# Nanobody variants against a DUF6678 family protein

The site studied here, on a DUF6678 family protein from Flavobacteriaceae, mixes acidic side chains with aliphatic and aromatic ones across helices and loops. A binder must cover the nonpolar surface without stripping water from neighbouring carboxylates and leaving them unpaired. Every judgement of binding below comes from a prediction, and the structures too are computed rather than measured.

Target sequence: MNRSKAIIEEIKDLYRNIDASQLSEAAAYRYLTQHDPDIVQYKEKIVKIVQERGLGSYMNTTKWLKLQKAMAKLPFEPAYLEKLITDKEFRYANVVTKNNTSLGNWAPYYMEGMPLFFAIEYLVIIPRYVSYVGRLVKGKTKDISKEIEEVMKINNIPFEKDAQDNFVVFGYK

Starting nanobody: QLQLVESGGGLVQAGGSMRLSCAASRNIRLFRVGWHRQAPGKQRELVAKIFLDPTDYADSVKGRFTISRDNTKNTVYLQMNSLKVEDTAVYYCAARRFGLPEEYWGQGTQVTVSS

Here is the predicted structure of the unmutated complex.
Amino acid sequence: MNRSKAIIEEIKDLYRNIDASQLSEAAAYRYLTQHDPDIVQYKEKIVKIVQERGLGSYMNTTKWLKLQKAMAKLPFEPAYLEKLITDKEFRYANVVTKNNTSLGNWAPYYMEGMPLFFAIEYLVIIPRYVSYVGRLVKGKTKDISKEIEEVMKINNIPFEKDAQDNFVVFGYK
Amino acid sequence: QLQLVESGGGLVQAGGSMRLSCAASRNIRLFRVGWHRQAPGKQRELVAKIFLDPTDYADSVKGRFTISRDNTKNTVYLQMNSLKVEDTAVYYCAARRFGLPEEYWGQGTQVTVSS
Repeated sequence: MNRSKAIIEEIKDLYRNIDASQLSEAAAYRYLTQHDPDIVQYKEKIVKIVQERGLGSYMNTTKWLKLQKAMAKLPFEPAYLEKLITDKEFRYANVVTKNNTSLGNWAPYYMEGMPLFFAIEYLVIIPRYVSYVGRLVKGKTKDISKEIEEVMKINNIPFEKDAQDNFVVFGYK
Repeated sequence: QLQLVESGGGLVQAGGSMRLSCAASRNIRLFRVGWHRQAPGKQRELVAKIFLDPTDYADSVKGRFTISRDNTKNTVYLQMNSLKVEDTAVYYCAARRFGLPEEYWGQGTQVTVSS
């Protein structure tokens, strides 16, 4: 997408030491989380809250990247609901997900997709998608739970199931 | 960590033009900046946003208002043409760093359009 290239070029211009045409997403993430003053300050805040709450880390950058890339290749990109470390509570506790009609945006954070990985307390991944054939005409419900389980197992990503049969991936627990 | 100061508001006759400025206290190259407005007794509404390109113009301002930015001056502008009495509001500048959740707001500037 033109936005992805435009944002990478903006990062290159800002930092001059990086050839944006050669950046992997892992390298861009590492560079920004180590050198961007705004992101570094945000990370310091997250680390403090994690320590104060006594949480353990269950994911790392590599596992988040593997999950992100795998989700983008599924038959549809599953919707997800995040709790960030800075959120006082899970904003979506009352959301009914059985007949979910939304898709997820698994693009990198700098394309306004996923949050920065280090800030994710947990991610609720909804394996169901209901499409509509026309206005008010319910199409088929698709369920990719099996594909998501395979992704988690292959990439050694621990997960839980919630009461609505969604996948919960903890960054911290 | 980011301060925003709006300026350029005031009194203008209907049909007139006005340009608002939002001066930022630091480099805003990686910020999405928006203009919002709030008329008395109404909820705040988005007027337009800009990051790389202008987006999300409110239907009521399309063709009349233009958002732009000058990164060398850390300033975002709202050019308002063909002003209507309905455009009377306090105009606020808001900014968010891409990828980060915190949103920063200015204190606002009054725009009053007289008939």

Numbering is sequential along each chain and follows no antibody scheme. Target residues are marked as such; all others are the nanobody's. At the start, all three binding loops (CDR1, CDR2 and CDR3) meet the target, combining arginine salt bridges with hydrophobic packing. Each design is made from, and compared with, the best so far, called the parent.

(1) On this prediction, R26N with R97K would make binding much stronger. In CDR1, Asn26 gives up the salt bridge to target Asp38. In CDR3, Lys97 keeps the arginine's bridges to target Asp36 and Asp38 and also packs against both, while Asp53 gains a bridge to target Arg3. Lysine may fit this acidic pair better than the broader arginine, though the two mutations cannot be judged separately. Both are carried forward.

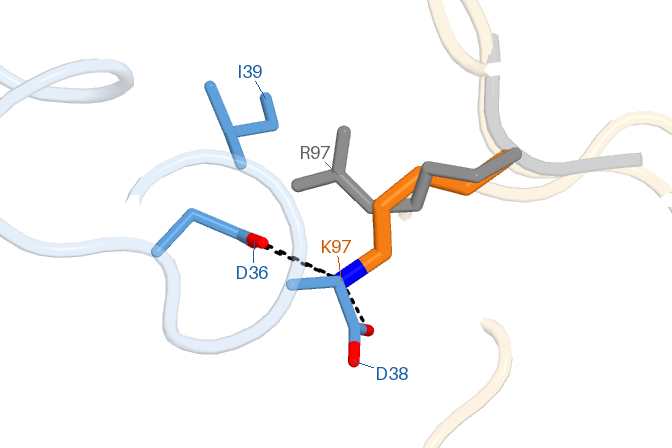
R97K beside target Asp36, Asp38 and Ile39, with the old side chain gray, the new one orange and target residues blue. Throughout, dashed lines are the polar contacts of just the one model drawn; a bond that most other predictions lack is treated as absent in the text.

(2) The prediction for D53K with L100V is a large setback. In the parent, CDR2's Asp53 pairs with target Arg3, and CDR3's Leu100 lies against target Asp38, Ile39 and Tyr42. The variant cannot be placed reliably, so its contacts are unknown. Lysine could repel the arginine, and the shorter valine could fall short of the helix.

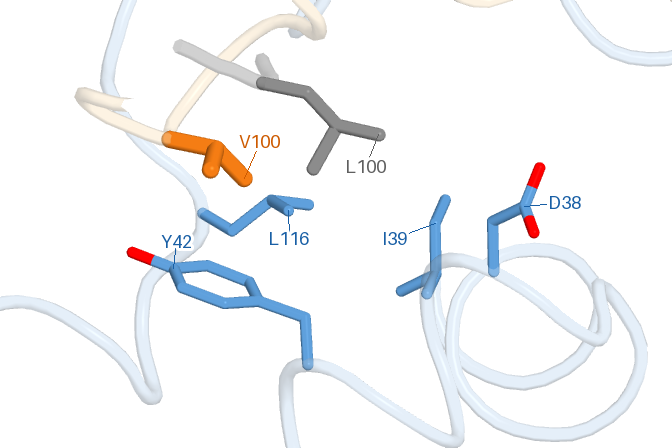
L100V with target Asp38, Ile39, Tyr42 and Leu116.

(3) Predicted affinity after K49R and G99Y is greatly reduced. Lys49 of CDR2 forms a salt bridge with target Glu112 in the parent, while Gly99 of CDR3 just grazes target Tyr42, Tyr109 and Leu116. No dependable complex emerges for the variant. There may be too little room for a ring at position 99, although arginine could also disturb the bridge despite keeping the charge.

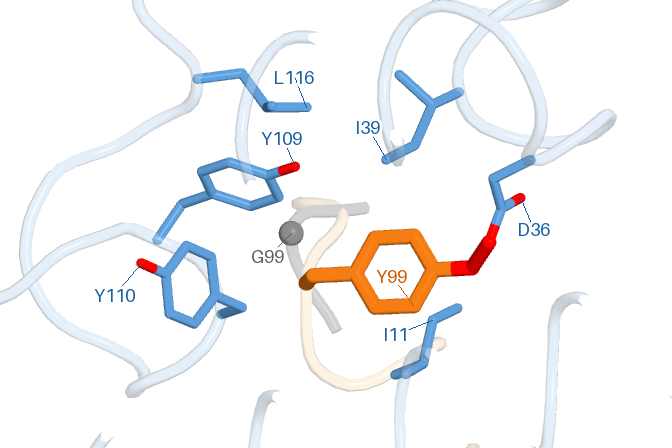
G99Y among target Ile39, Tyr109, Tyr110 and Leu116.

(4) After L30E and R32K, both in CDR1, the binder is expected to hold the target far more loosely than the parent does. Leu30 rests on target Leu14, and Arg32 both pairs with target Glu112 and hydrogen-bonds to the backbone of target Tyr110. The new arrangement is uncertain. Glutamate would bring charge into a nonpolar contact, and lysine may be unable to serve both of arginine's partners.

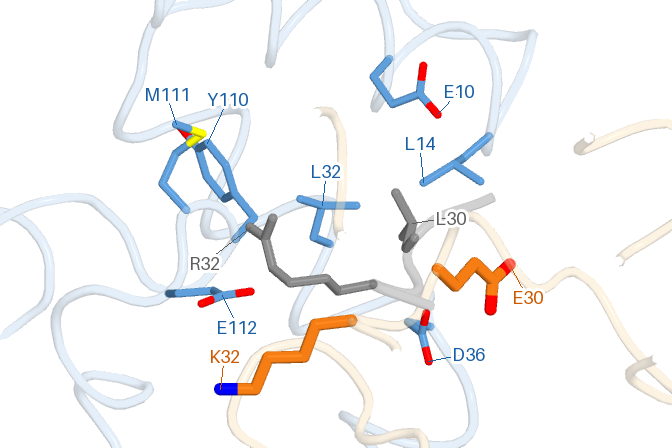
L30E and R32K with target Leu14, Tyr110 and Glu112.

(5) The design combining N27D, R32Y and K97H is a predicted improvement on the parent. Tyr32 loses the salt bridge to target Glu112 but still packs there, keeps the backbone hydrogen bond to target Tyr110 and adds a bond to target Arg3. Arg96 of CDR3 now pairs with target Glu112, while Asp53 loses its bridge. His97 trades two salt bridges for a hydrogen bond to target Asp36 and extends its packing to target Ile39. Position 27 in CDR1 only brushes target Leu14, before and after. Rings that both pack and hydrogen-bond plausibly suit this mixed surface, but no single mutation can be credited. All three are retained.

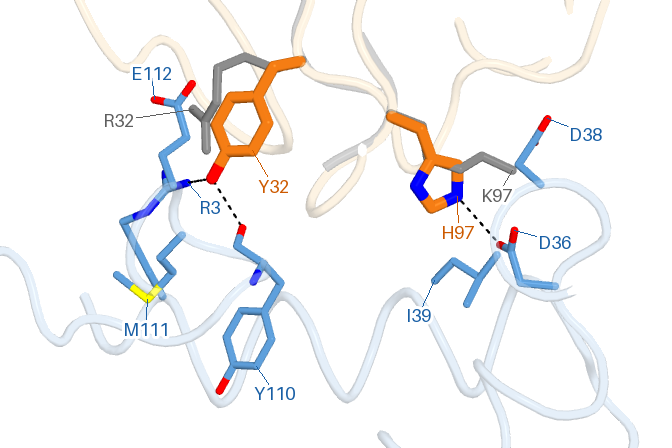
K97H and R32Y with target Arg3, Asp36, Asp38, Ile39, Tyr110 and Glu112.

(6) As modelled, F31L with P101A would make binding much weaker. In the parent, Phe31 of CDR1 hardly reaches target Asp38, and Pro101 of CDR3 sits against target Tyr42. The variant has no trustworthy placement. Alanine may reduce that packing and loosen the loop, while any cost of F31L is not evident from the contacts.

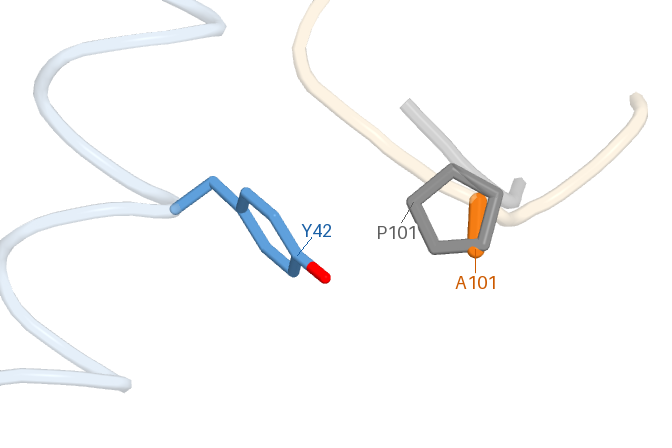
P101A beside target Tyr42, with the variant laid onto the parent's pose.

(7) D27E, K49R and P101S together amount to a large predicted setback. The mutations affect a marginal contact with target Leu14, the salt bridge to target Glu112 and the packing on target Tyr42, respectively, and what replaces these is unresolved. Arginine at 49 and loss of Pro101 have each now accompanied two losses, which is suggestive, though neither appears alone.

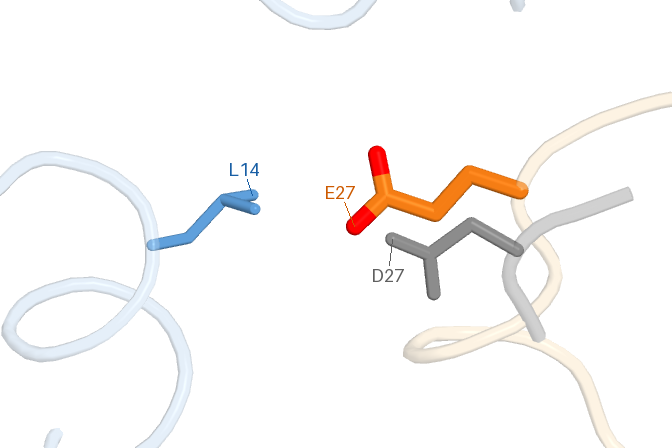
D27E beside target Leu14.

(8) Computed affinity after N26R and L52V is improved. Arg26 restores the starting salt bridge to target Asp38. In CDR2, Leu52 touches target Ala6, Ile7 and Glu10, whereas Val52 touches only the alanine, and CDR1's Arg29 gains packing against target Glu10. The benefit may come from the restored charge pair, from room left for Arg29, or from both. This design becomes the parent.

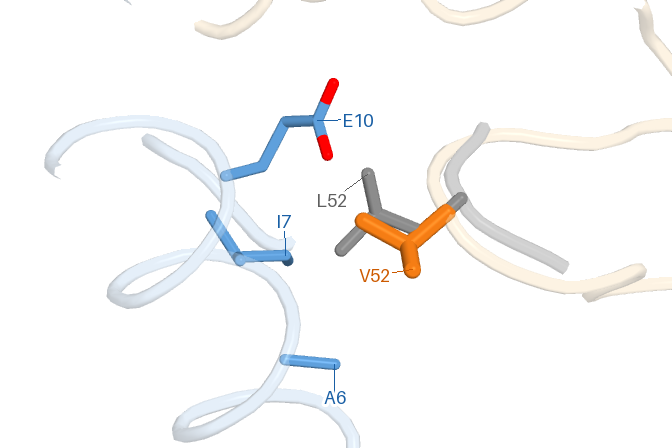
L52V with target Ala6, Ile7 and Glu10.

(9) With R26D, Y32M and G99S, the binder is predicted to grip far more loosely than the parent. No reliable structure results, but the parent suggests possible reasons. Asp26 would face target Asp38 with a like charge. Met32 lacks the hydroxyl with which tyrosine bonds to the backbone of target Tyr110. Gly99 makes a backbone-to-backbone hydrogen bond with target Tyr109, a close approach that even a small side chain might hinder.

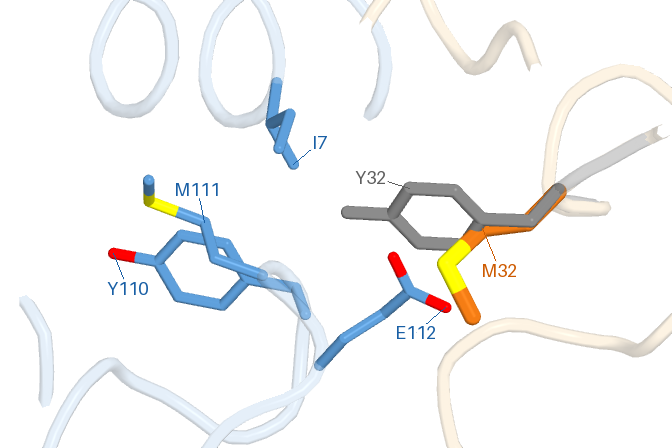
Y32M laid onto the parent's pose, near target Ile7, Tyr110, Met111 and Glu112.

(10) The design bearing R26V, R29P and F51M is a large computed regression from the parent. Val26 loses the bridge to target Asp38. Pro29 still touches target Leu14 but forfeits arginine's bridges to target Glu10 and Asp13. In CDR2, Met51 does not maintain phenylalanine's contact with target Ile7, and elsewhere Leu100 leaves target Ile39. Removing cations from so acidic a surface probably compounds the lost packing.

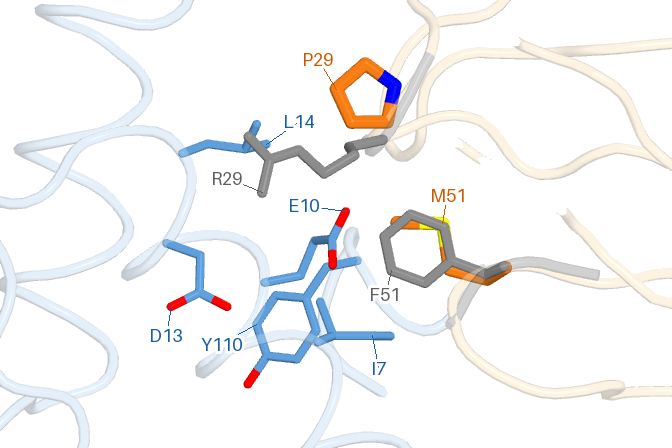
R29P and F51M with target Ile7, Glu10, Asp13 and Leu14.

(11) On this prediction, H97R with F98Y would weaken binding greatly. Arg97 replaces histidine's hydrogen bond with salt bridges to target Asp36 and Asp38. Phe98 of CDR3 lies against target Leu32, Tyr109 and Tyr110; Tyr98 leaves the leucine, reaches target Ile7 and Glu112, and bonds to the backbone of target Tyr109 and Glu112. Meanwhile Tyr32 loses its backbone bond, and both Lys49 and Arg96 lose their bridges to target Glu112. The new polar contacts appear to displace a more valuable network.

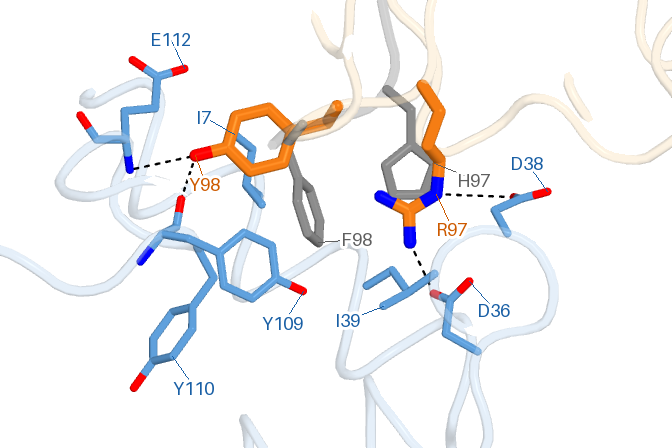
F98Y and H97R with target Asp36, Asp38, Tyr109, Tyr110 and Glu112.

(12) For L30F with G99T, the computed result is a major setback. Phe30 keeps contact with target Leu14 and adds target Glu10. Thr99 packs against target Ile39, Tyr109 and Leu116 but lacks glycine's backbone hydrogen bond. Although Phe31 and Phe98 gain contacts, Tyr32 loses its bond to target Tyr110, Phe98 leaves target Leu32 and Leu100 leaves target Ile39. The added bulk may push the loops out of register.

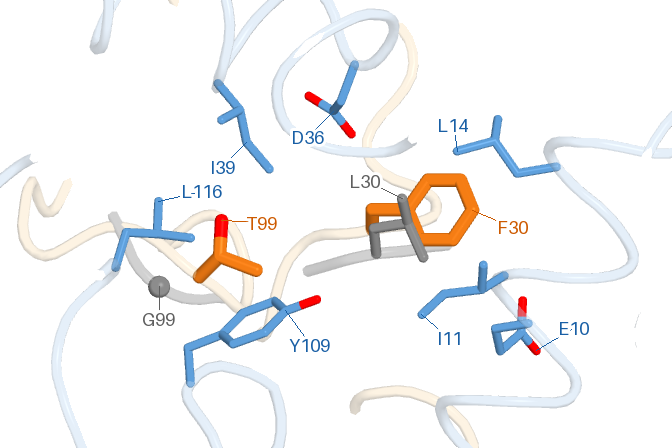
L30F and G99T with target Glu10, Leu14, Ile39, Tyr109 and Leu116.

(13) Expected affinity after Y32W, F51H and L100Q is sharply reduced. Trp32 stays on target Glu112 but no longer engages target Tyr110. His51 remains on target Ile7 and bonds to target Glu10, which Arg29 relinquishes. Gln100 keeps target Tyr42 and bonds to the backbone of target Asp38, but leaves target Ile39; Phe98 also parts from target Leu32. The new hydrogen bonds seemingly do not repay the lost packing and pairing.

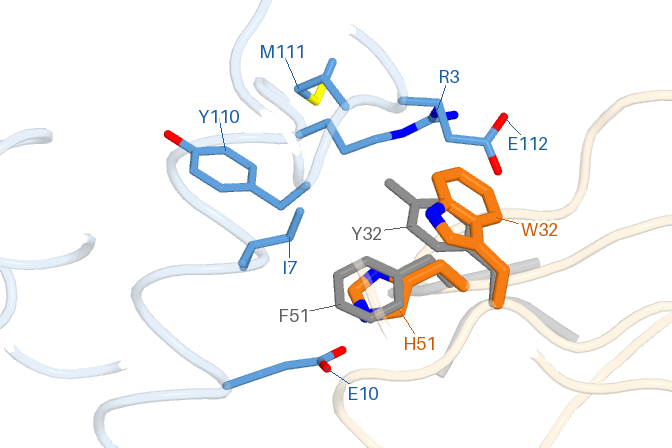
Y32W and F51H with target Ile7, Glu10, Tyr110 and Glu112.

(14) After Y32S and F98Y, the modelled binder holds on far more loosely than the parent. Ser32 has no lasting contact where tyrosine engaged target Tyr110 and Glu112. Arg96 loses its salt bridge, and Arg29 its packing on target Glu10. Tyr98 here keeps phenylalanine's packing partners, which points toward the missing ring at 32, although burying an extra hydroxyl at 98 could also cost.

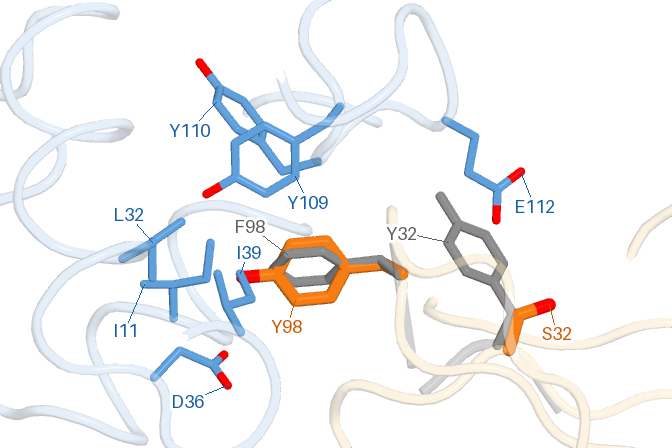
F98Y and Y32S with target Leu32, Tyr109, Tyr110 and Glu112.

(15) The pairing of K49E and H97R is predicted to fall far behind the parent. Glu49 loses lysine's bridge to target Glu112, as expected of a charge reversal. Arg97 bridges target Asp36 and Asp38 and bonds to target Tyr109, but lacks histidine's packing on target Ile39. Tyr32 shifts its hydrogen bond from target Tyr110 to target Glu112, and Arg29 loses its bridge to target Glu10. Again, salt bridges at 97 seem not to offset disruption elsewhere.

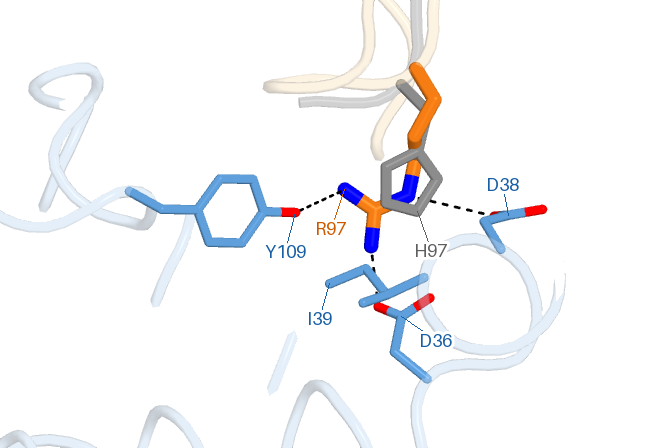
H97R with target Asp36, Asp38, Ile39 and Tyr109.

(16) As computed, L30F with Y32A would make binding weaker. Ala32 abandons target Tyr110 and Glu112, and Lys49 loses its bridge. Phe30 spreads beyond target Leu14 onto target Glu10, Ile11 and Leu32. That wider packing may partly compensate, since the decline is milder than in design 14, but the two designs differ in several ways.

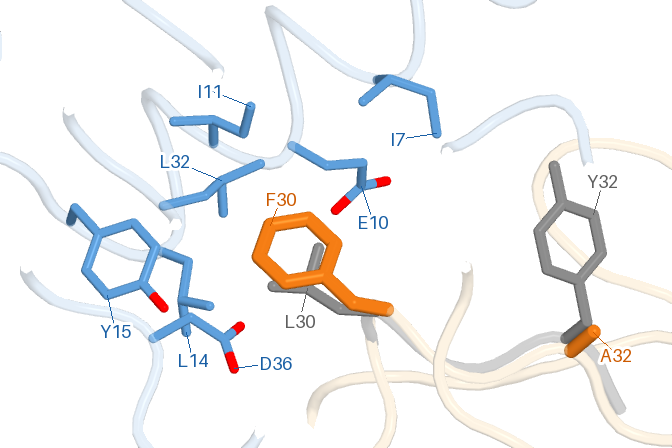
L30F and Y32A with target Glu10, Ile11, Leu14 and Leu32.

(17) The prediction for R29V with F51I is a severe setback. Val29 keeps neither the bridges to target Glu10 and Asp13 nor the packing on target Leu14. Ile51 leaves target Ile7 and only skims target Tyr110. Val52 also loses target Ala6, and Phe98 loses target Leu32. The shorter, branched side chains probably cannot reach the target's N-terminal helix.

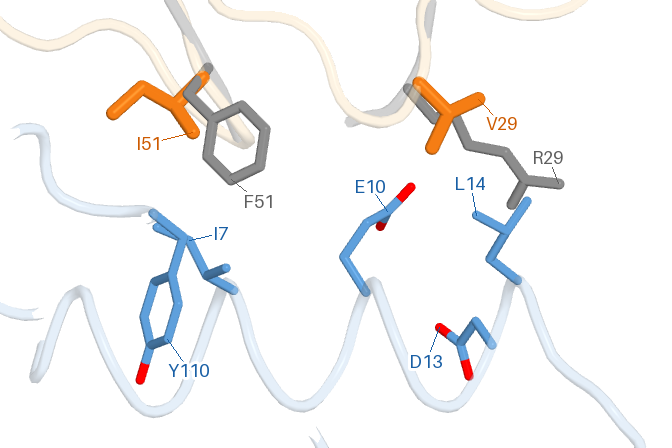
R29V and F51I with target Ile7, Glu10, Asp13, Leu14 and Tyr110.

The best overall is design 8, which differs from the start by N27D, R32Y, L52V and R97H. Its interface is modelled with confidence, and it is predicted to bind far better than the starting nanobody.

Final sequence: QLQLVESGGGLVQAGGSMRLSCAASRDIRLFYVGWHRQAPGKQRELVAKIFVDPTDYADSVKGRFTISRDNTKNTVYLQMNSLKVEDTAVYYCAARHFGLPEEYWGQGTQVTVSS

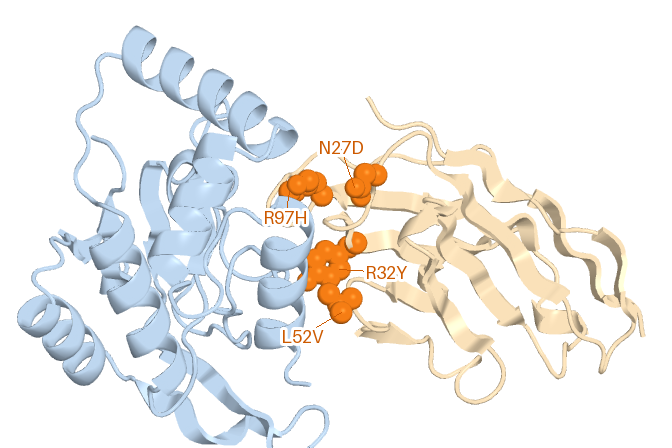
The whole final complex, with the target pale blue, the binder pale orange and side chains that differ from the start as orange spheres.

Because the mutations come in groups, preferences at single positions remain inferences. The predictions favor cations placed against the target's acids: Arg29 at target Glu10 and Asp13, and Lys49 and Arg96 at target Glu112. Arg26 at target Asp38 may help, though one improved design lacks it. They also favor nonpolar cover for the helices, with Leu30, Phe51 and Val52 on target Leu14, Ile7 and Ala6, and Leu100 and Pro101 around target Tyr42.

Where polar and nonpolar groups meet, the favored residues are Tyr32, whose ring packs while its hydroxyl reaches the backbone of target Tyr110, and His97, which bonds to target Asp36 while covering target Ile39. Phe98 supplies a plain aromatic ring against the target's loop tyrosines, and Gly99 lets the two backbones meet. The predictions argue against reversing charges, shortening Arg29, replacing Tyr32 or Phe51, adding a side chain at 99, and making the hydrophobic contacts polar. They also disfavor the designs with Arg97 or Tyr98, in which any extra polar contacts tend to come with the loss of others.